The target is a four helix bundle protein from Nitrospirota: MTDAILLAYKEVENSMERFTLLLQSHVETMGAAPANSPEQVFRLSQGSKAMRDSAMIYLSYAKYVAYGMPETEDLVQDELQG
The starting binder, a nanobody, is the first template: QVQLVESGGGLVQAGGSLRLSCAASGITSSINVLGWYRQAPGKERELVAGIFLRSGDLYYADSVKGRFTISRDNAKNTVYLQMNSLKPEDTAVYYCAAIELFSSGKTYWGQGTQVTVSS

Both chains are numbered sequentially as shown, not by an antibody scheme. Structures and outcomes alike are computed, and no experiment has confirmed them.

The site lies mostly on helices of the target. Leu21, Leu22, Ala55 and Met56 offer apolar surface. Around them sit acids (Glu13, Glu17, Glu28), bases (Lys10, Arg18, Lys49, Arg52) and polar residues such as Thr20, Gln24 and Ser25. In the starting binder, Phe52 of CDR2 lies against the target's Glu17, Arg18 and Leu21, while Arg54 forms a salt bridge with Glu13. In CDR3, Leu101 covers Glu17, Thr20 and Leu21, and Phe102 reaches a wider patch that includes Ala55 and Met56. Asn32 of CDR1 hydrogen-bonds to Glu17.

The first design combines R54K in CDR2 with S103G in CDR3. The pair is predicted to be helpful, and it becomes the template. Lys54 keeps the salt bridge to the target's Glu13 but no longer sits close to the target's Lys63, as Arg54 did. Gly103 gains a backbone hydrogen bond to the target's Arg52, where Ser103 made only slight contact with Met56. Relief from the like charge of Lys63 may contribute, though the two effects cannot be separated.

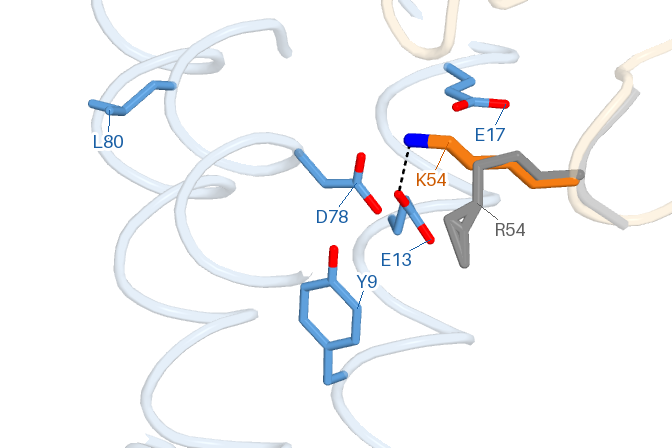
R54K near Tyr9, Glu13, Glu17, Asp78 and Leu80 of the target (blue), with the old side chain in gray and the new one in orange. In every panel, a dashed line is a polar contact in that particular model; the text follows the consensus of the predictions, so the two can differ.

The next design brings S29T in CDR1 and S55R in CDR2. Predicted binding is weaker, so the template stays. Residue 29 is at the edge of the interface, and Thr29 keeps only a slight contact with the target's Gln81. Arg55 looks busier than Ser55: its side chain hydrogen-bonds to the backbone of the target's Lys10 and lies against Asn14. These contacts do not explain the loss.

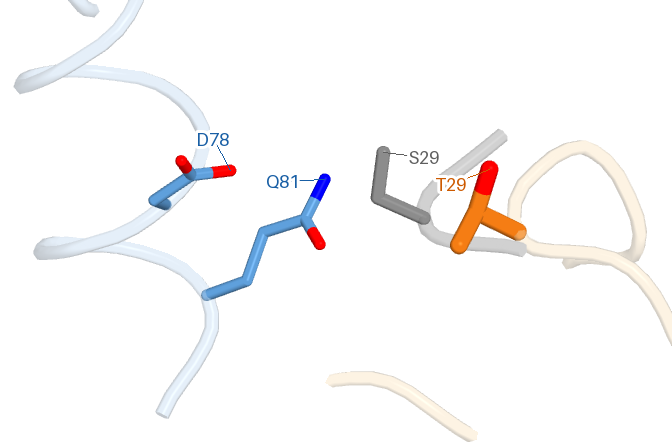
S29T beside Asp78 and Gln81 of the target.

K54R and F102L come next, and together they are predicted to be harmful; neither is kept. Arg54 forms salt bridges with both Glu13 and Glu17 of the target. Leu102, however, touches only Glu17 and Thr20, whereas Phe102 also covered Met16, Ala55, Met56 and Leu59. The smaller, non-aromatic side chain probably leaves too much of that apolar patch uncovered.

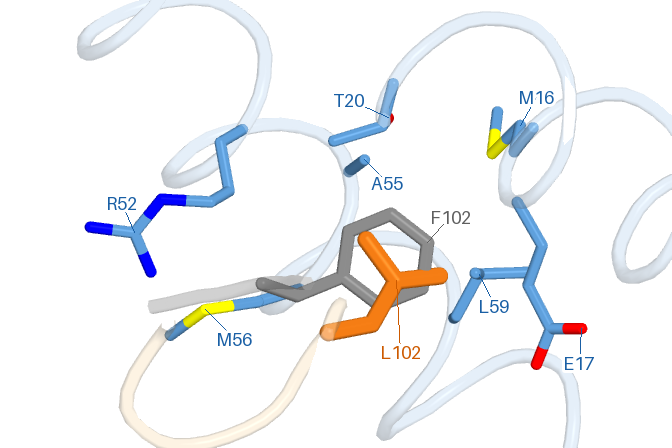
F102L with Met16, Glu17, Thr20, Arg52, Ala55, Met56 and Leu59 of the target.

The following design pairs F52Y with F102N. Predicted binding is much weaker, and the template is unchanged. Tyr52 still covers the target's Glu17 and Leu21, and its side chain adds a hydrogen bond to the backbone of Glu17. Asn102 keeps only slight contact with Arg52 and Met56. The binder also shifts, losing the Lys54 salt bridge to Glu13 and the Asn32 contacts with Glu17. A small polar side chain at 102 is likely a poor substitute for an aromatic one on apolar surface.

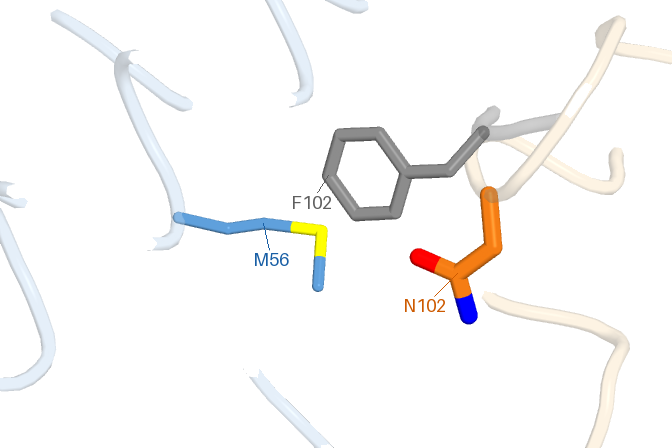
F102N near Met56 of the target, with the old binder laid onto the new pose.

Three substitutions enter together in the next design: N32S in CDR1, L58T in CDR2 and L101H in CDR3. The set is predicted to be helpful and is carried forward. Ser32 and Thr58 make no steady contact with the target. His101 hydrogen-bonds to the target's Thr20, rests on Thr20, Leu21 and Arg52, and adds a backbone hydrogen bond to Arg52. The binder settles differently, with framework residues Tyr37 and Glu44 now against Ser25 and Thr29, at the cost of the Lys54 salt bridge. The polar contacts of His101 may outweigh what is lost, but no single substitution can take the credit.

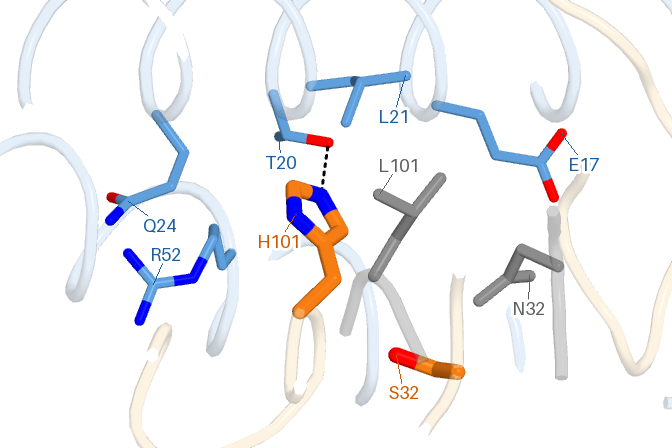
L101H and N32S with Glu17, Thr20, Leu21, Gln24 and Arg52 of the target.

K54R returns in the next design, this time with H101L. The combination is predicted to be harmful, and the template holds. Arg54 again pairs with Glu13 and Glu17 of the target, where Lys54 had rested on Gly82. Leu101 covers Glu17, Thr20 and Leu21 but gives up the hydrogen bond to Thr20 and both contacts with Arg52. The pose shifts as well, and Tyr37 and Glu44 leave Ser25 and Thr29. The loss of polar contacts at 101 is a plausible cause.

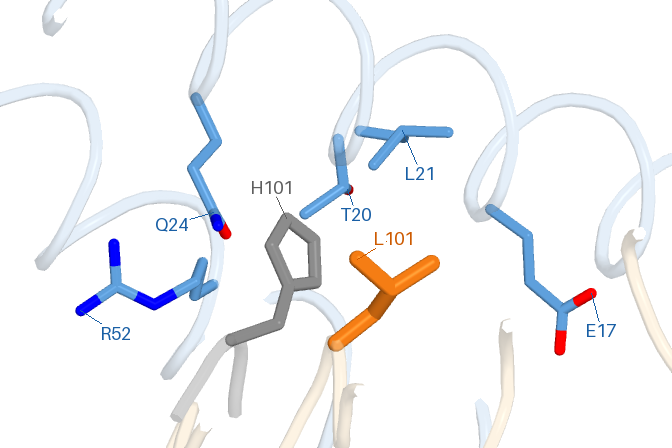
H101L with Glu17, Thr20, Leu21, Gln24 and Arg52 of the target.

Next come F52R and K54V, both in CDR2. They are predicted to be strongly harmful, and the template remains. Phe52 had lain on the target's Glu17 and Leu21, and Lys54 on Gly82; with both replaced, the model cannot place the binder reliably. Arg52 could in principle attract Glu17, but a charged side chain is probably unwelcome against Leu21.

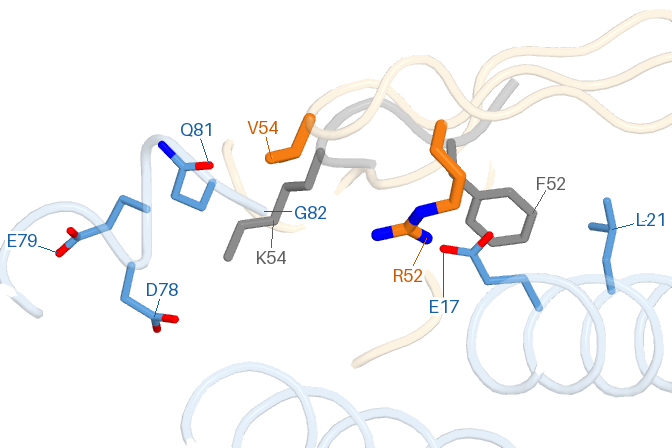
F52R and K54V, laid onto the earlier pose, near Glu17, Leu21, Asp78, Glu79, Gln81 and Gly82 of the target.

F52N and S55D make up the next design. Predicted binding is far weaker, again without a dependable placement, and neither substitution is kept. In the template, Ser55 hydrogen-bonds to the target's Glu17. Asp55 would bring a negative charge towards that acid, so repulsion may contribute, alongside the loss of Phe52.

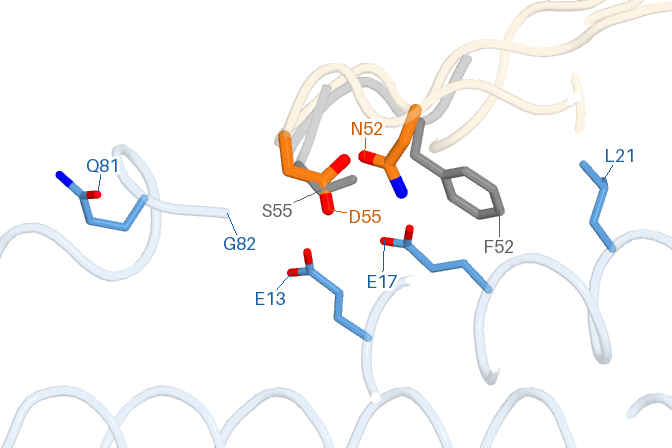
F52N and S55D, laid onto the earlier pose, near Glu13, Glu17, Leu21, Gln81 and Gly82 of the target.

The next design joins Y59L in CDR2 to G105A in CDR3. The pair is predicted to be very harmful, and the template stands. Tyr59 had covered the target's Arg18, Leu21 and Leu22, while Gly105 had made a backbone hydrogen bond to Gln24. No trustworthy pose remains to show which contacts survive. Leucine is apolar too, so the loss of the aromatic ring is only a tentative explanation.

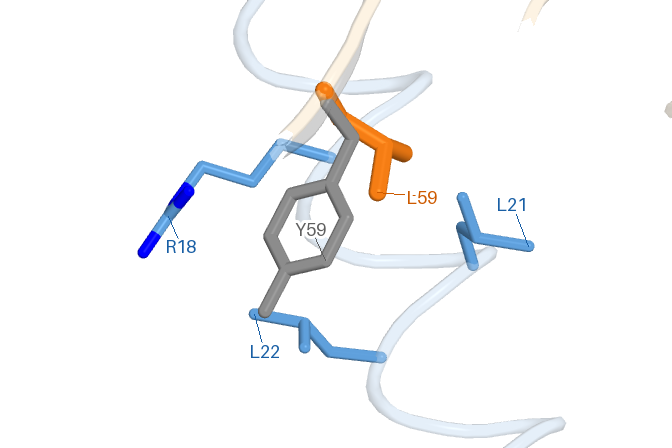
Y59L, laid onto the earlier pose, near Arg18, Leu21 and Leu22 of the target.

F102Y and S104W follow in CDR3. This design is predicted to bind far more weakly, and the template is retained. In the current pose Phe102 rests on the target's Met56, and Ser104 just grazes Arg52. The model finds no dependable arrangement for the new pair. Since Tyr102 is still aromatic, the bulk of Trp104 is a reasonable suspect, though it is not tested alone.

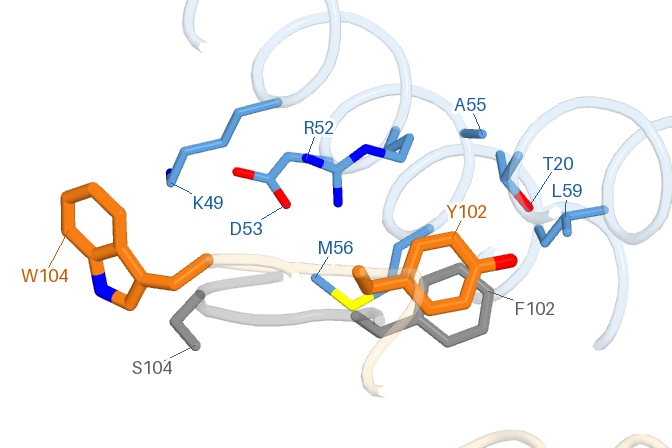
F102Y and S104W near Thr20, Lys49, Arg52, Asp53, Ala55, Met56 and Leu59 of the target.

Three CDR2 substitutions, S55T, D57S and Y59M, form the next design. Together they are predicted to be harmful, and the template does not change. Thr55 keeps the hydrogen bond to the target's Glu17. Ser57 removes a negative charge close to Glu13 and Glu17 and hydrogen-bonds to Asn14 and Glu17, while Met59 still covers Arg18, Leu21 and Leu22. Elsewhere, the backbone hydrogen bonds from Gly103 to Arg52 and from Gly105 to Gln24 disappear. Their loss may outweigh the local gains.

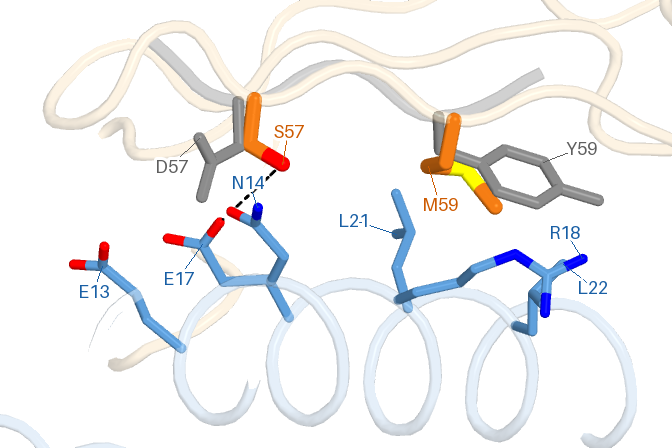
Y59M and D57S with Glu13, Asn14, Glu17, Arg18, Leu21 and Leu22 of the target.

S55H, F102V and G103Y are combined next. The trio is predicted to be severely harmful, and none of it is carried forward. Ser55 had bonded to the target's Glu17, Phe102 had rested on Met56, and Gly103 had offered its backbone to Arg52. No reliable pose replaces these contacts. Tyrosine's bulk may not fit where glycine sits so close to the target, but three changes at once leave the cause open.

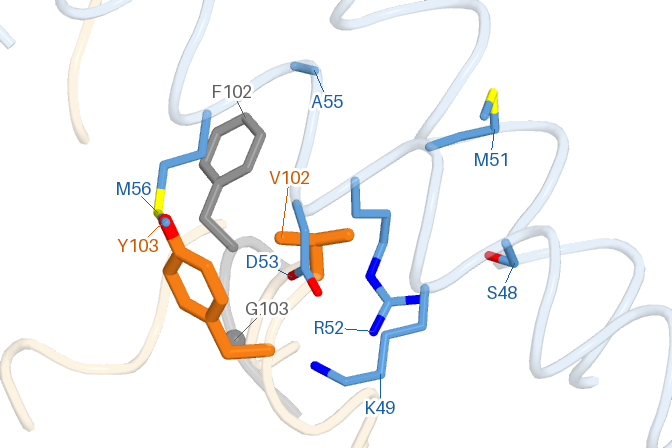
G103Y and F102V, laid onto the earlier pose, near Ser48, Lys49, Met51, Arg52, Asp53, Ala55 and Met56 of the target.

The next design carries F52V and G103R. Predicted binding is much weaker, and the template survives intact. Val52 is apolar but smaller than Phe52, which covered the target's Glu17 and Leu21. Arg103 puts a large positive side chain where Gly103 bonded to the target's Arg52, so charge repulsion may contribute. The binder is not placed with confidence.

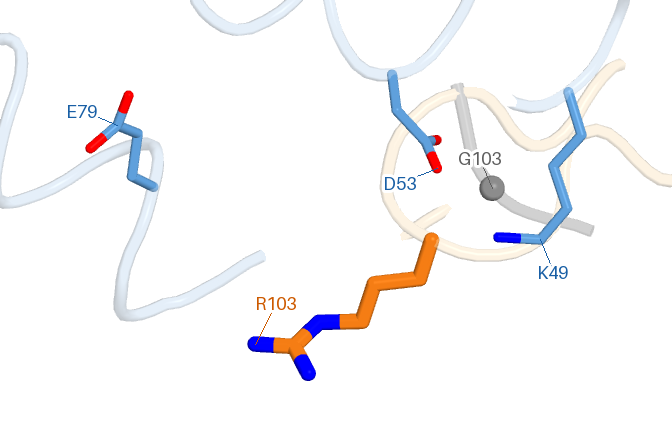
G103R near Lys49, Asp53 and Glu79 of the target.

S55T appears again, now with F102W. This design is predicted to be helpful and becomes the template. Thr55 preserves the hydrogen bond to the target's Glu17. Trp102 covers Arg52, Ala55 and Met56, whereas Phe102 had rested on Met56 alone, and Thr107 gains a hydrogen bond to Glu28. The larger aromatic surface at 102 is the likelier source of the gain, though the pair is not separated.

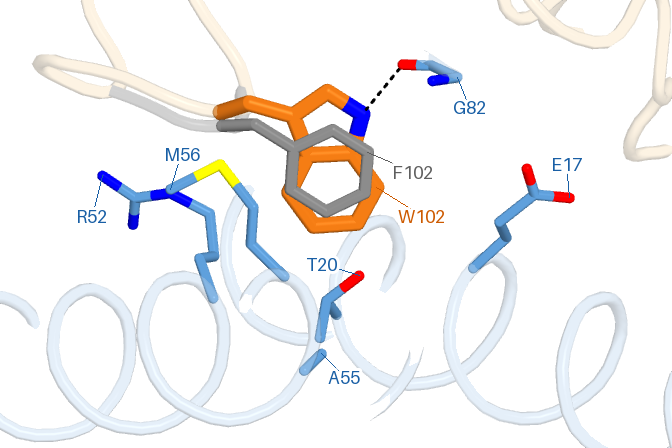
F102W with Glu17, Thr20, Arg52, Ala55, Met56 and Gly82 of the target.

Y59Q, H101I and W102E arrive together in the next design. They are predicted to be strongly harmful, so the template is kept. Gln59 hydrogen-bonds to the target's Asn14 but leaves Leu21 and Leu22. Ile101 keeps its backbone bond to Arg52 and loses the hydrogen bond to Thr20. Glu102 retains only Met56 from the patch Trp102 covered. Trading apolar, aromatic surface for polar or charged groups probably costs more than the new bonds return.

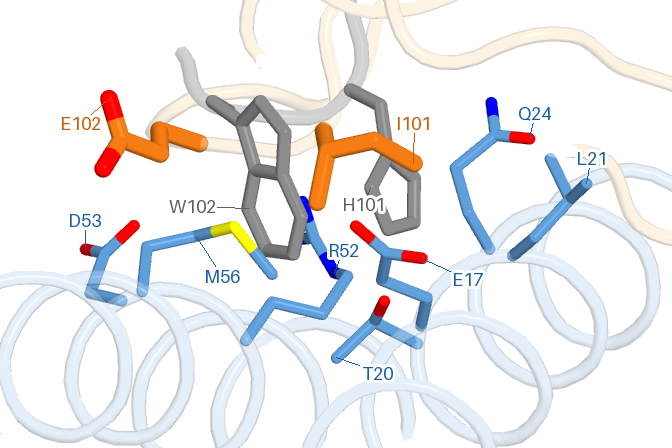
H101I and W102E with Glu17, Thr20, Leu21, Gln24, Arg52, Asp53 and Met56 of the target.

T55M and G105W are the next substitutions. Predicted binding falls far below that of the template, which stays in place. Met55 lies on the target's Asn14 and cannot make the side-chain hydrogen bond that Thr55 made to Glu17. Trp105 lies on Arg52, and the backbone bond from residue 105 to Gln24 is gone. The binder shifts, and Tyr37 and Arg45 lose their contacts with Ser25 and Thr29. Tryptophan's size may help force that shift.

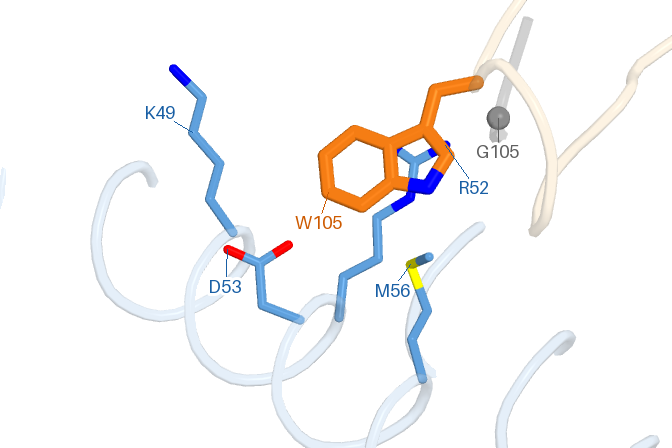
G105W near Lys49, Arg52, Asp53 and Met56 of the target, with the old binder laid onto the new pose.

The next design sets F52K beside G103R. It is predicted to be severely harmful, and the template is not replaced. Gly103 now makes backbone hydrogen bonds to both Lys49 and Arg52 of the target, so Arg103 would add positive charge beside two bases. Lys52 also gives up the aromatic surface over Leu21. Repulsion at 103 is a plausible part of the failure, which again leaves no credible pose.

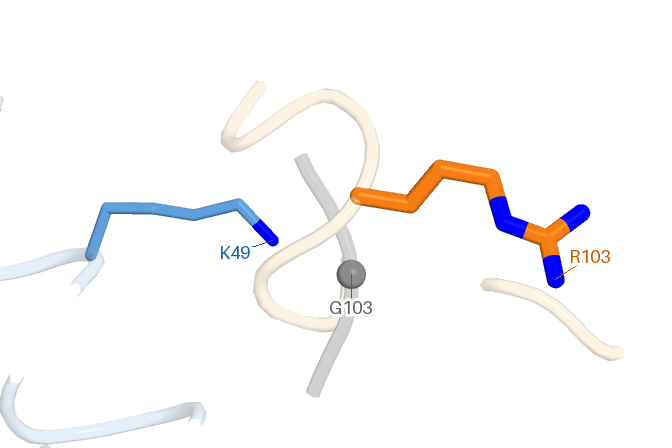
G103R, laid onto the earlier pose, near Lys49 of the target.

G105A and T107Y, both in CDR3, make up another design. The pair is predicted to be very harmful, and the template is unaltered. Ala105 loses the backbone hydrogen bond to the target's Gln24 and only grazes Arg52. Tyr107 loses the hydrogen bond to Glu28, and the pose shifts so that Leu47 no longer covers Leu21. The larger side chain at 107 may disturb the fit, but the contacts do not show which substitution starts the shift.

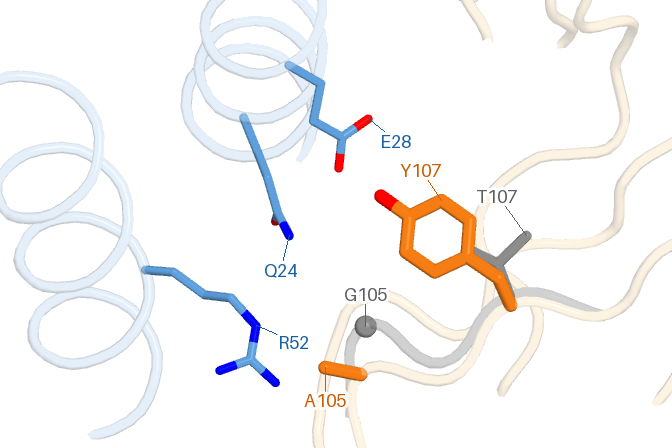
G105A and T107Y near Gln24, Glu28 and Arg52 of the target, with the old binder laid onto the new pose.

The best design overall is therefore the one that introduced S55T and F102W. It also carries N32S, R54K, L58T, L101H and S103G, and its predicted binding is far stronger than that of the starting binder: QVQLVESGGGLVQAGGSLRLSCAASGITSSISVLGWYRQAPGKERELVAGIFLKTGDTYYADSVKGRFTISRDNAKNTVYLQMNSLKPEDTAVYYCAAIEHWGSGKTYWGQGTQVTVSS

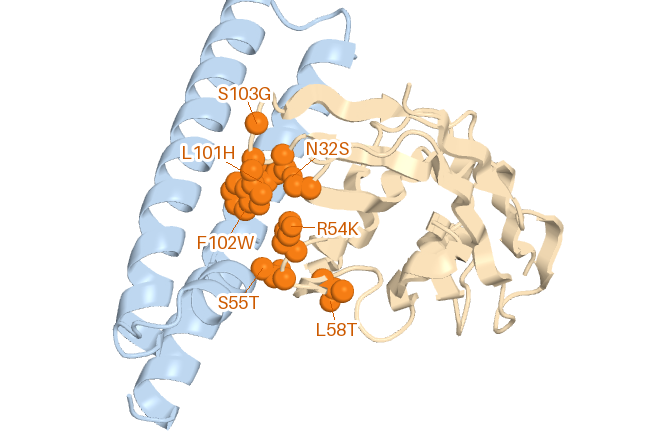
The whole final complex, with the target in pale blue, the binder in pale orange and the side chains that differ from the start as orange spheres.

What the predictions favor at this target is an aromatic core framed by small residues and well-placed polar contacts. Position 52 carries phenylalanine over the target's Glu17 and Leu21; every replacement tried there, whether Tyr, Asn, Val, Arg or Lys, belongs to a much weaker design, though always with a partner. Position 102 favors a large aromatic over Ala55 and Met56, with tryptophan in the best design, while Leu, Asn, Val and Glu all appear in losing ones. Tyrosine at 59 suits Arg18, Leu21 and Leu22.

Position 101 favors histidine, which can bond to Thr20 while covering Leu21. Position 55 seems to want a small hydroxyl side chain facing Glu17, and Arg, Asp, His and Met there all accompany losses. Lysine is favored over arginine at 54, even though arginine forms more salt bridges, a reminder that counting charged pairs does not predict the outcome.

Glycines at 103 and 105 bring the backbone close to Lys49, Arg52 and Gln24. Large side chains at either position, extra positive charge at 103, and even alanine at 105 are best avoided. Because most of these substitutions were tried in company, each preference is a lean rather than a proof.